Mutating a minibinder against a putative pre-16S rRNA nuclease

Target, a putative bacterial pre-16S rRNA nuclease: MKYLGIDWGEKRIGLALADSETKLATPFKTAGSVEEVARIVASERIDLVVLGKPISITNYQLPITNEKYNKFIVDLKSKIKARLEMVDERLSSQAADALVGHKKIKSSRDEIAAMIILQSYLDARNL

Starting binder, 75 residues: MSYLEREAAGMSKDELEQQLRYAEILFYAFGYFRNGWERPDERRKPDGPISPESLRRMRRAYETYRRRLERLEAQ

Predicted starting complex, target first:
């Protein structure tokens, strides 16, 4: 079973991969569009997509950002056969921001956030 | 040889270093650096940062990558 973690943004979409053999998330790449994500879901043979919610309990989001996030969900669902599950972003943004300054990390902040989102899902599900 | 050991054997030093840094990021994000490496947090709630089973898997992976990197650096 293969998993894709997503940290959604309007311009940059961070991606991470995991499989059921290791159950360890790793950063993968950054996509620019829902179409690119859909192609990756197909080419990597993803069974489950784990999408992080952009809203935290202490962070007020603009209504138009929520609309764009919801549109991304609808568009992605229409283009993929894999299951899609949304998860709360409990530590991903704070942890990614805290860790951006680590030297010799080649992955982008968005990809690191996607890794944390995916790993949190795998841990919570004991998968 | 385990699945992780086979994967690690095919990795370069740079790849192994990146895997170790990802593991450090995950442990920081989930609080493992505060709880230590030697013991799973068996009292942690299910909605906590990470389960004991996930901790064991991550620990095994980290140690596998670390051992392989040390062998490559000794050559």
């Amino acid at each position: 079973m293969k998993y894709l973690g997503i940290d959604w943004g309007e311009k940059r979409i961070g991606l991470a991969l995991a499989d059921s053999e290791t159950k360890l998330a790793t950063p993968f790449k950054t996509a620019g569009s829902v179409e690119e994500v859909a192609r990756i879901v197909a080419s990597e043979r993803i069974d489950l997509v784990v999408l992080g919610k952009p809203i935290s309990i202490t962070n007020y989001q603009l209504p138009i950002t929520n609309e764009k996030y919801n549109k991304f969900i609808v568009d992605l669902k229409s283009k993929i056969k894999a299951r899609l599950e949304m998860v709360d972003e409990r530590l991903s943004s704070q942890a990614a921001d805290a860790l951006v300054g680590h030297k010799k990390i080649k992955s982008s902040r968005d990809e690191i956030a996607a890794m944390i989102i995916l790993q949190s899902y795998l841990d919570a599900r004991n998968l | 040889m385990s699945y992780l050991e086979r994967e690690a054997a095919g990795m370069s030093k740079d790849e192994l270093e990146q895997q170790l840094r990802y593991a450090e990021i995950l442990f920081y994000a989930f609080g493992y650096f505060r709880n230590g490496w030697e013991r799973p947090d068996e009292r942690r709630k299910p909605d906590g940062p990470i389960s004991p089973e996930s901790l064991r898997r991550m620990r095994r992976a980290y140690e596998t990558y670390r051992r392989r990197l040390e062998r490559l650096e000794a050559q």

The site centres on target residues I112, M115, I116 and Q119, a largely nonpolar helical surface covered by binder helix 2. Around it lie the target's K104 to S107 loop, its E21 to K23 loop, and D123. All structures and outcomes here are computed rather than measured, and real binding may differ. Each step mutates the incumbent, the best binder so far.

Step 1. Flagging Y22->W/F30->H/S51->Y: predicted to be looser than the incumbent. Binder Y22 lies against target T26, P27, I112 and M115 and hydrogen bonds to S107, while binder F30 rests on target Q119 and S120, and binder S51 bonds to target D123. The mutant cannot be placed reliably, so its contacts are unknown and no single mutation can be blamed. The starting design stays.

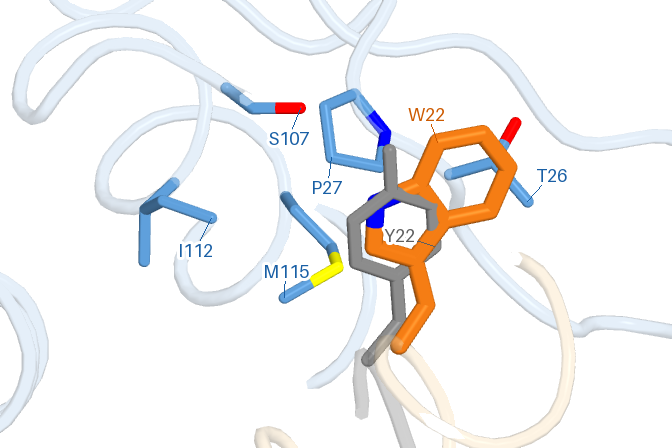
Y22->W, with the old side chain gray, the new one orange, and target T26, P27, S107, I112 and M115 blue. Each close-up shows one of several predicted models, with close polar atoms joined by dashes; the text follows the consensus of the predictions, so the two can differ.

Step 2. The F30->V/G48->N substitution reduces predicted affinity. Again no dependable binding arrangement emerges. Binder G48 has no stable contact to lose, so a plausible cause is that valine cannot cover target Q119 and S120 as the ring does, though a less flexible loop could also contribute. Neither mutation is kept.

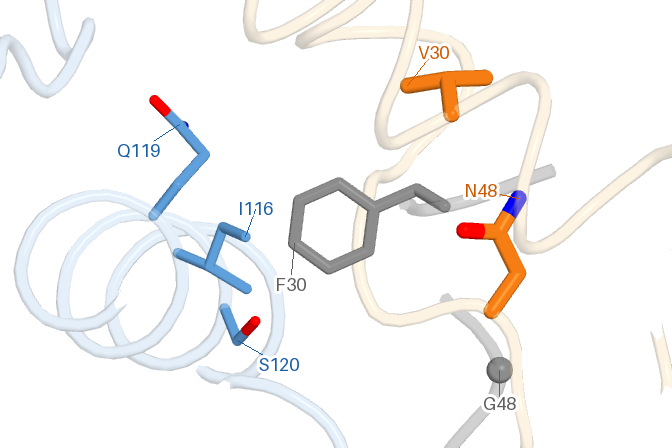
F30->V/G48->N with target I116, Q119 and S120.

Step 3. Note: Y3->K/S54->T is expected to strengthen the complex. Binder K3 keeps the tyrosine's contacts with target E21 and T22 and adds a salt bridge to D19. Binder T54 bonds to target D123 as serine does, and binder R21 is no longer close to the like charge of target K104. Better charge pairing is a likely explanation, although the mutations are not separated. Both carry forward.

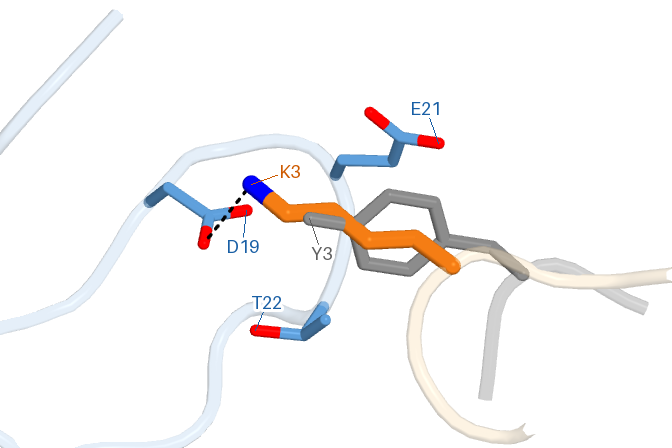
Y3->K beside target D19, E21 and T22.

Step 4. Due to F33->D/P46->G, the modelled interaction is reinforced. Neither loop position touches the target consistently, before or after. Elsewhere, binder Y28 shifts from target L99 toward A98, and binder E7 is no longer near target D19. These contacts do not clearly explain the gain, though glycine may let the loop settle more easily. This becomes the incumbent.

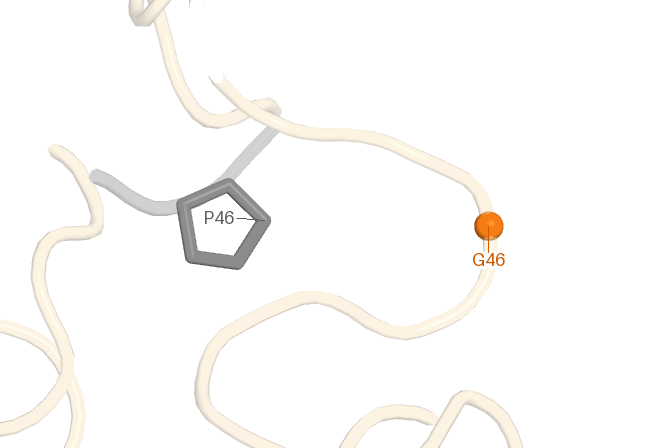
P46->G, with the old binder laid onto the new pose and no target residue near enough to draw.

Step 5. Flagging R21->I/A23->L: predicted to be tighter than the incumbent. On helix 2, I21 retains contact with target K104 and I105 and adds H102. A nonpolar side chain plausibly suits this lysine-rich loop better than another positive charge. Binder L23 has no lasting contact, but binder D14 gains a salt bridge to target K106, and binder R34 a hydrogen bond to target H102. Both mutations are kept.

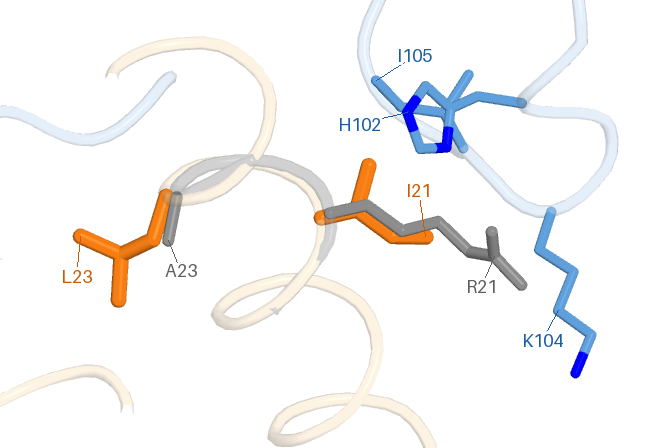
R21->I/A23->L with target H102, K104 and I105.

Step 6. The Y22->F/R57->L substitution is about neutral for predicted affinity. Binder F22 keeps most of the ring's packing but loses target I105 and the hydrogen bond to S107. On helix 3, L57 still touches target K23 without arginine's repulsion, but gives up a bond to the target L127 backbone. Gains and losses may cancel. The incumbent stays.

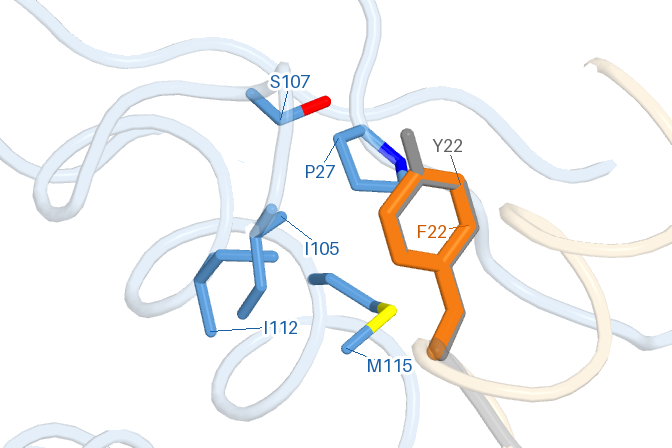
Y22->F among target P27, I105, S107, I112 and M115.

Step 7. Note: K3->Y/R34->P/R57->L is expected to weaken the complex. Binder Y3 forfeits the salt bridge to target D19, and loop residue P34 loses target H102. Binder L57 lies against target K23 and L24. Since that leucine is tolerated in step 6, suspicion falls on the other two mutations. All are discarded.

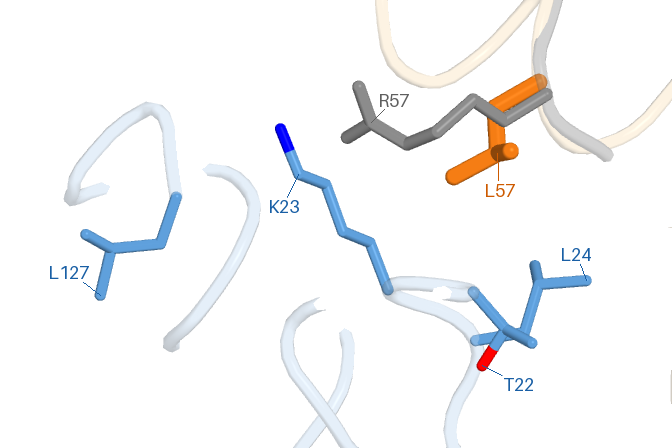
R57->L with target T22, K23, L24 and L127.

Step 8. Due to I21->T/T54->K, the modelled interaction is severely undermined. The smaller, more polar binder T21 holds target I105 but loses H102 and K104. Binder K54 bonds to the backbone of target D123 and R125, while binder S51 loses its backbone bond to D123 and binder R34 leaves H102. Both edges of the site seem disturbed, and the incumbent stands.

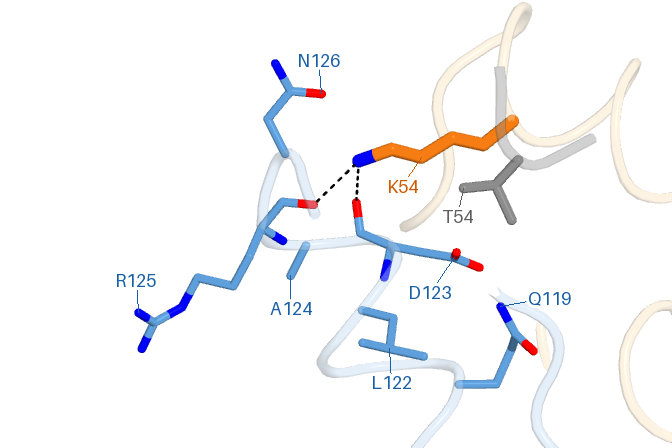
T54->K near target Q119 and L122 through N126.

Step 9. Flagging Q18->I/R34->H: predicted to be much looser than the incumbent. On helix 2, Q18 hydrogen bonds to the backbone of target K104 and K106. Isoleucine has no polar group for this and only grazes the loop. Binder H34 loses target H102. New salt bridges from binder D14 and E17 to target K104 apparently cannot compensate, and D14 gives up K106. The pair is dropped.

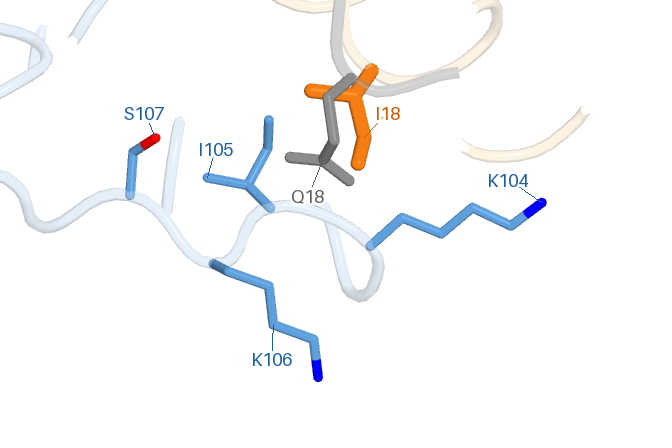
Q18->I beside target K104, I105, K106 and S107.

Step 10. The F30->L/D47->E substitution reduces computed affinity. In the incumbent, F30 sits against target L91, Q119 and S120, whereas leucine merely brushes L91 and S120. Binder E47 keeps aspartate's charge yet loses its salt bridge to target R90. Both changes are conservative, suggesting that shape and reach matter here. Neither is retained.

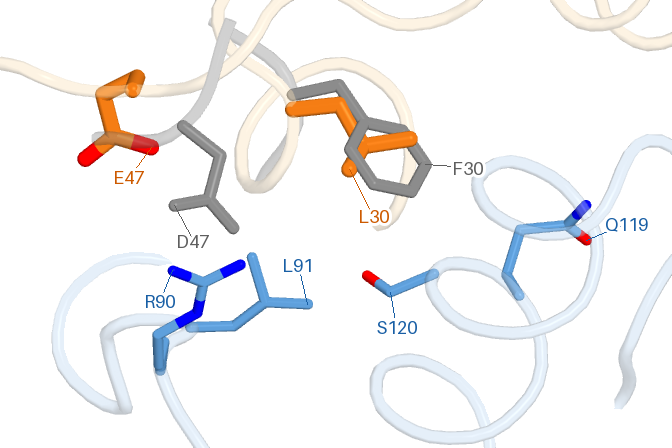
F30->L/D47->E with target R90, L91, Q119 and S120.

Step 11. Note: R34->P/M58->F is expected to weaken the complex. On helix 3, F58 settles against target L24 and Q119, where methionine hardly reaches L24. Binder P34 again loses target H102. With packing improved at 58, the proline is the likelier liability, through the lost contact or a constrained loop. The incumbent is unchanged.

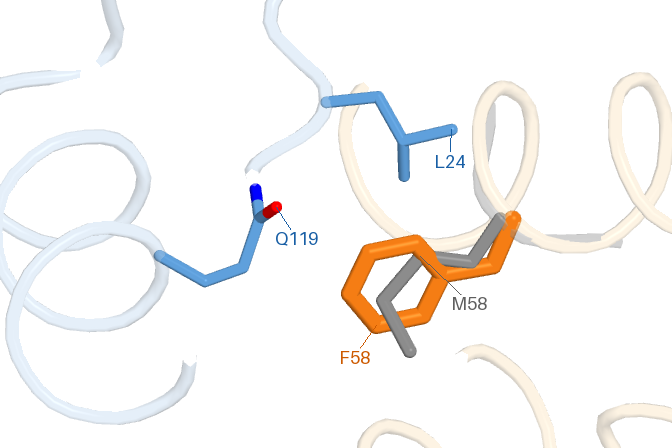
M58->F with target L24 and Q119.

Step 12. Due to A29->V/F30->M/R57->Y, the predicted interaction is badly undermined. Binder V29 keeps target I116 and adds Q94, while binder M30 retains only target Q119. Binder Y57 leaves target K23 and L127 for T22, bonding to its backbone. Thinner packing at 30 echoes step 10, but the added bulk at 29 or the ring at 57 could also be costly. None carries forward.

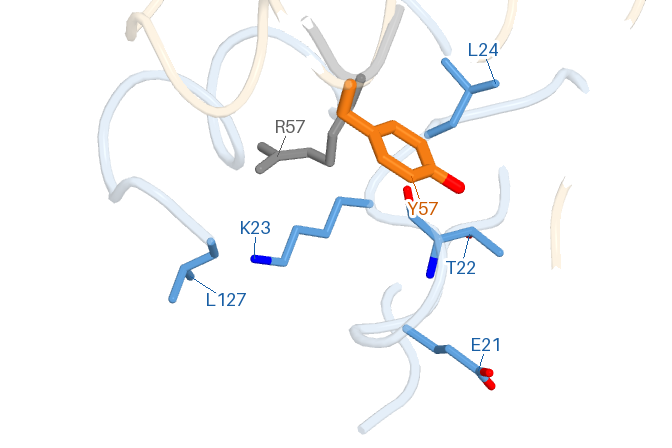
R57->Y near target E21, T22, K23, L24 and L127.

Step 13. Flagging G48->L/R57->L/M58->F: predicted to be tighter than the incumbent. Binder L57 meets target K23 without a competing charge, and binder F58 covers target L24 and Q119. Loop residue L48 only skims target R90, I116 and S120. Binder L23 now reaches target L24, and binder R44 forms a salt bridge with target D97. A broader nonpolar patch may explain the gain. Binder R34 loses target H102 here too, so that contact appears dispensable. All three mutations enter the incumbent.

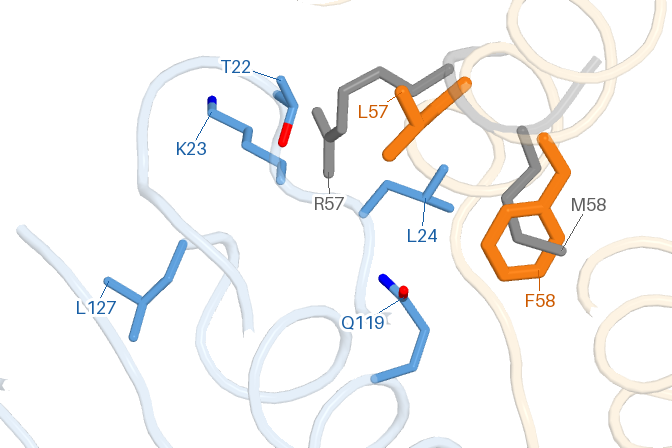
R57->L/M58->F with target T22, K23, L24, Q119 and L127.

Step 14. The Q19->S/I25->Y substitution lowers predicted affinity. In the middle of helix 2, I25 contacts target A98, H102, I112 and M115. Tyrosine keeps I112 but trades the rest for target L99 and I105, with a hydrogen bond to the L99 backbone. That bond may not repay the altered fit. Binder S19 loses a faint contact with target T26, and the salt bridge from binder R44 disappears. Both mutations are set aside.

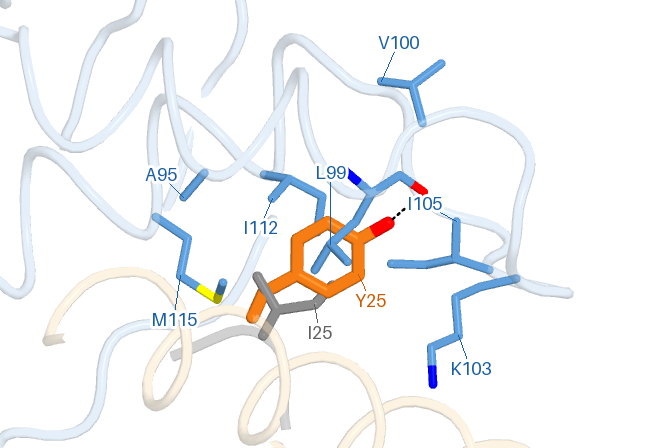
I25->Y among target A95, L99, V100, K103, I105, I112 and M115.

Step 15. Note: L4->F/E24->G/L26->P is expected to weaken the complex greatly. Binder F4 sits more fully on target T22 and L24, but binder G24 loses target H102, and binder P26 loses target M115, I116 and Q119. The binder shifts, breaking its K3 salt bridge and Q18 hydrogen bonds. Glycine and proline both tend to destabilize helices, so helix 2 is probably compromised. The incumbent holds.

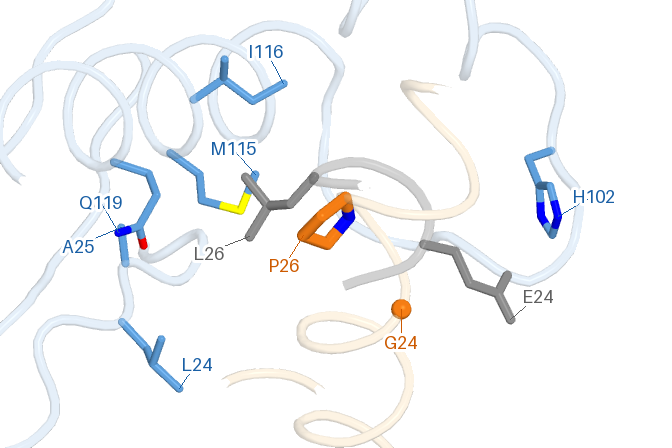
L26->P/E24->G with target L24, A25, H102, M115, I116 and Q119.

Step 16. Due to Q18->R/I25->T, the computed interaction is undermined. Binder R18 replaces the bonds to the target backbone with a positive charge beside target K106. Binder T25 keeps only target M115, and binder R44 loses its salt bridge. Repulsion and reduced nonpolar packing may both contribute. Neither mutation is kept.

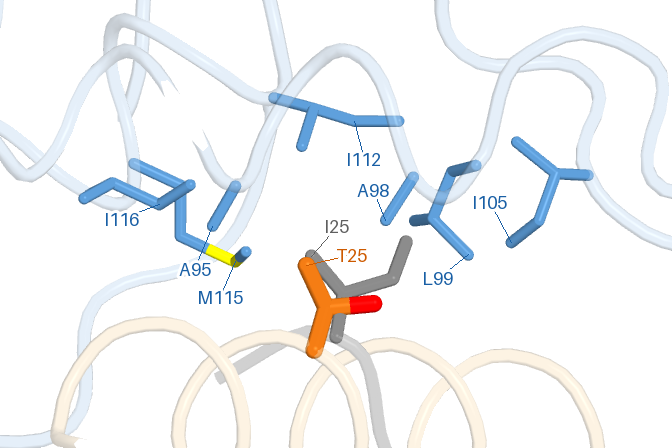
I25->T among target A95, A98, L99, I105, I112, M115 and I116.

Step 17. Flagging G46->P/L57->R: predicted to be looser than the incumbent. Both mutations restore starting residues. Binder R57 again puts a positive charge beside target K23, and binder P46 loses glycine's light touch on target S92 and Q94. Binder L23 also leaves target L24, and binder R44 leaves target D97. Repulsion, a stiffer loop or both could be responsible. The incumbent stays.

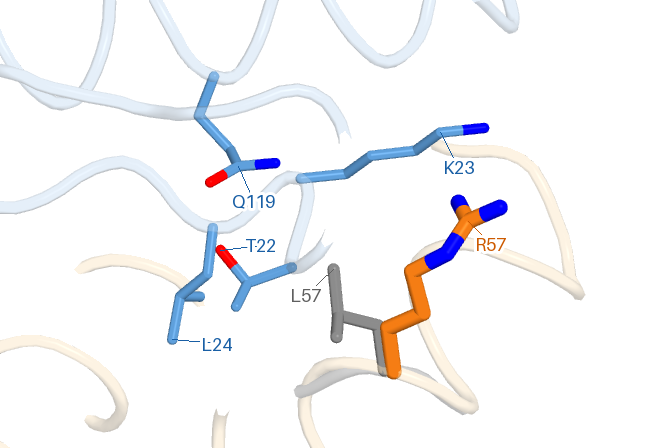
L57->R near target T22, K23, L24 and Q119.

The best design overall comes from step 13 and carries Y3->K/R21->I/A23->L/F33->D/P46->G/G48->L/S54->T/R57->L/M58->F. It is predicted to bind far better than the start, and its interface is modelled with confidence.

Final binder: MSKLEREAAGMSKDELEQQLIYLEILFYAFGYDRNGWERPDERRKGDLPISPETLRLFRRAYETYRRRLERLEAQ

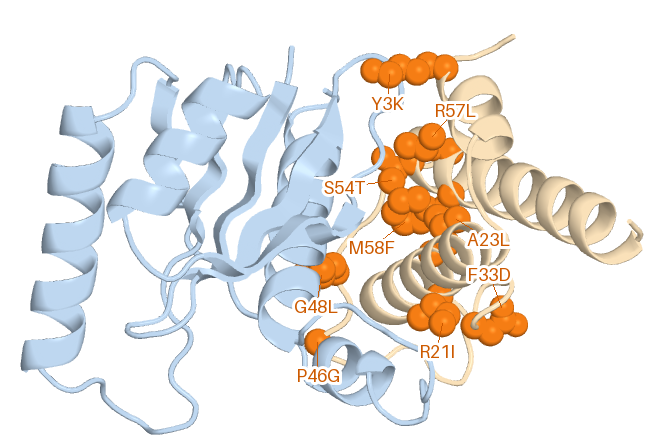
The final complex, with the target pale blue, the binder pale orange, and side chains that differ from the start as orange spheres.

The predictions favor an intact helix 2 that lays nonpolar side chains over target I112, M115, I116 and Q119. This means an aromatic ring at binder 22, isoleucine at 25, leucine at 26, alanine at 29 and phenylalanine at 30. At the target's lysine-rich loop, they favor binder Q18 for hydrogen bonds to the backbone and a nonpolar residue such as isoleucine at 21.

Around that core, they favor a positive charge at binder 3 facing target D19 and E21, and small hydroxyl side chains at binder 51 and 54 facing target D123. Leucine at binder 57 and phenylalanine at 58 suit the patch formed by target K23, L24 and Q119, and glycine appears useful at binder loop position 46.

The predictions disfavor positive charge at binder 18, 21 or 57 beside target lysines, tyrosine or threonine at 25, lysine at 54, the tested replacements of F30, and proline at 26, 34 or 46. Because every step changes several residues together, each of these preferences is an inference from combinations.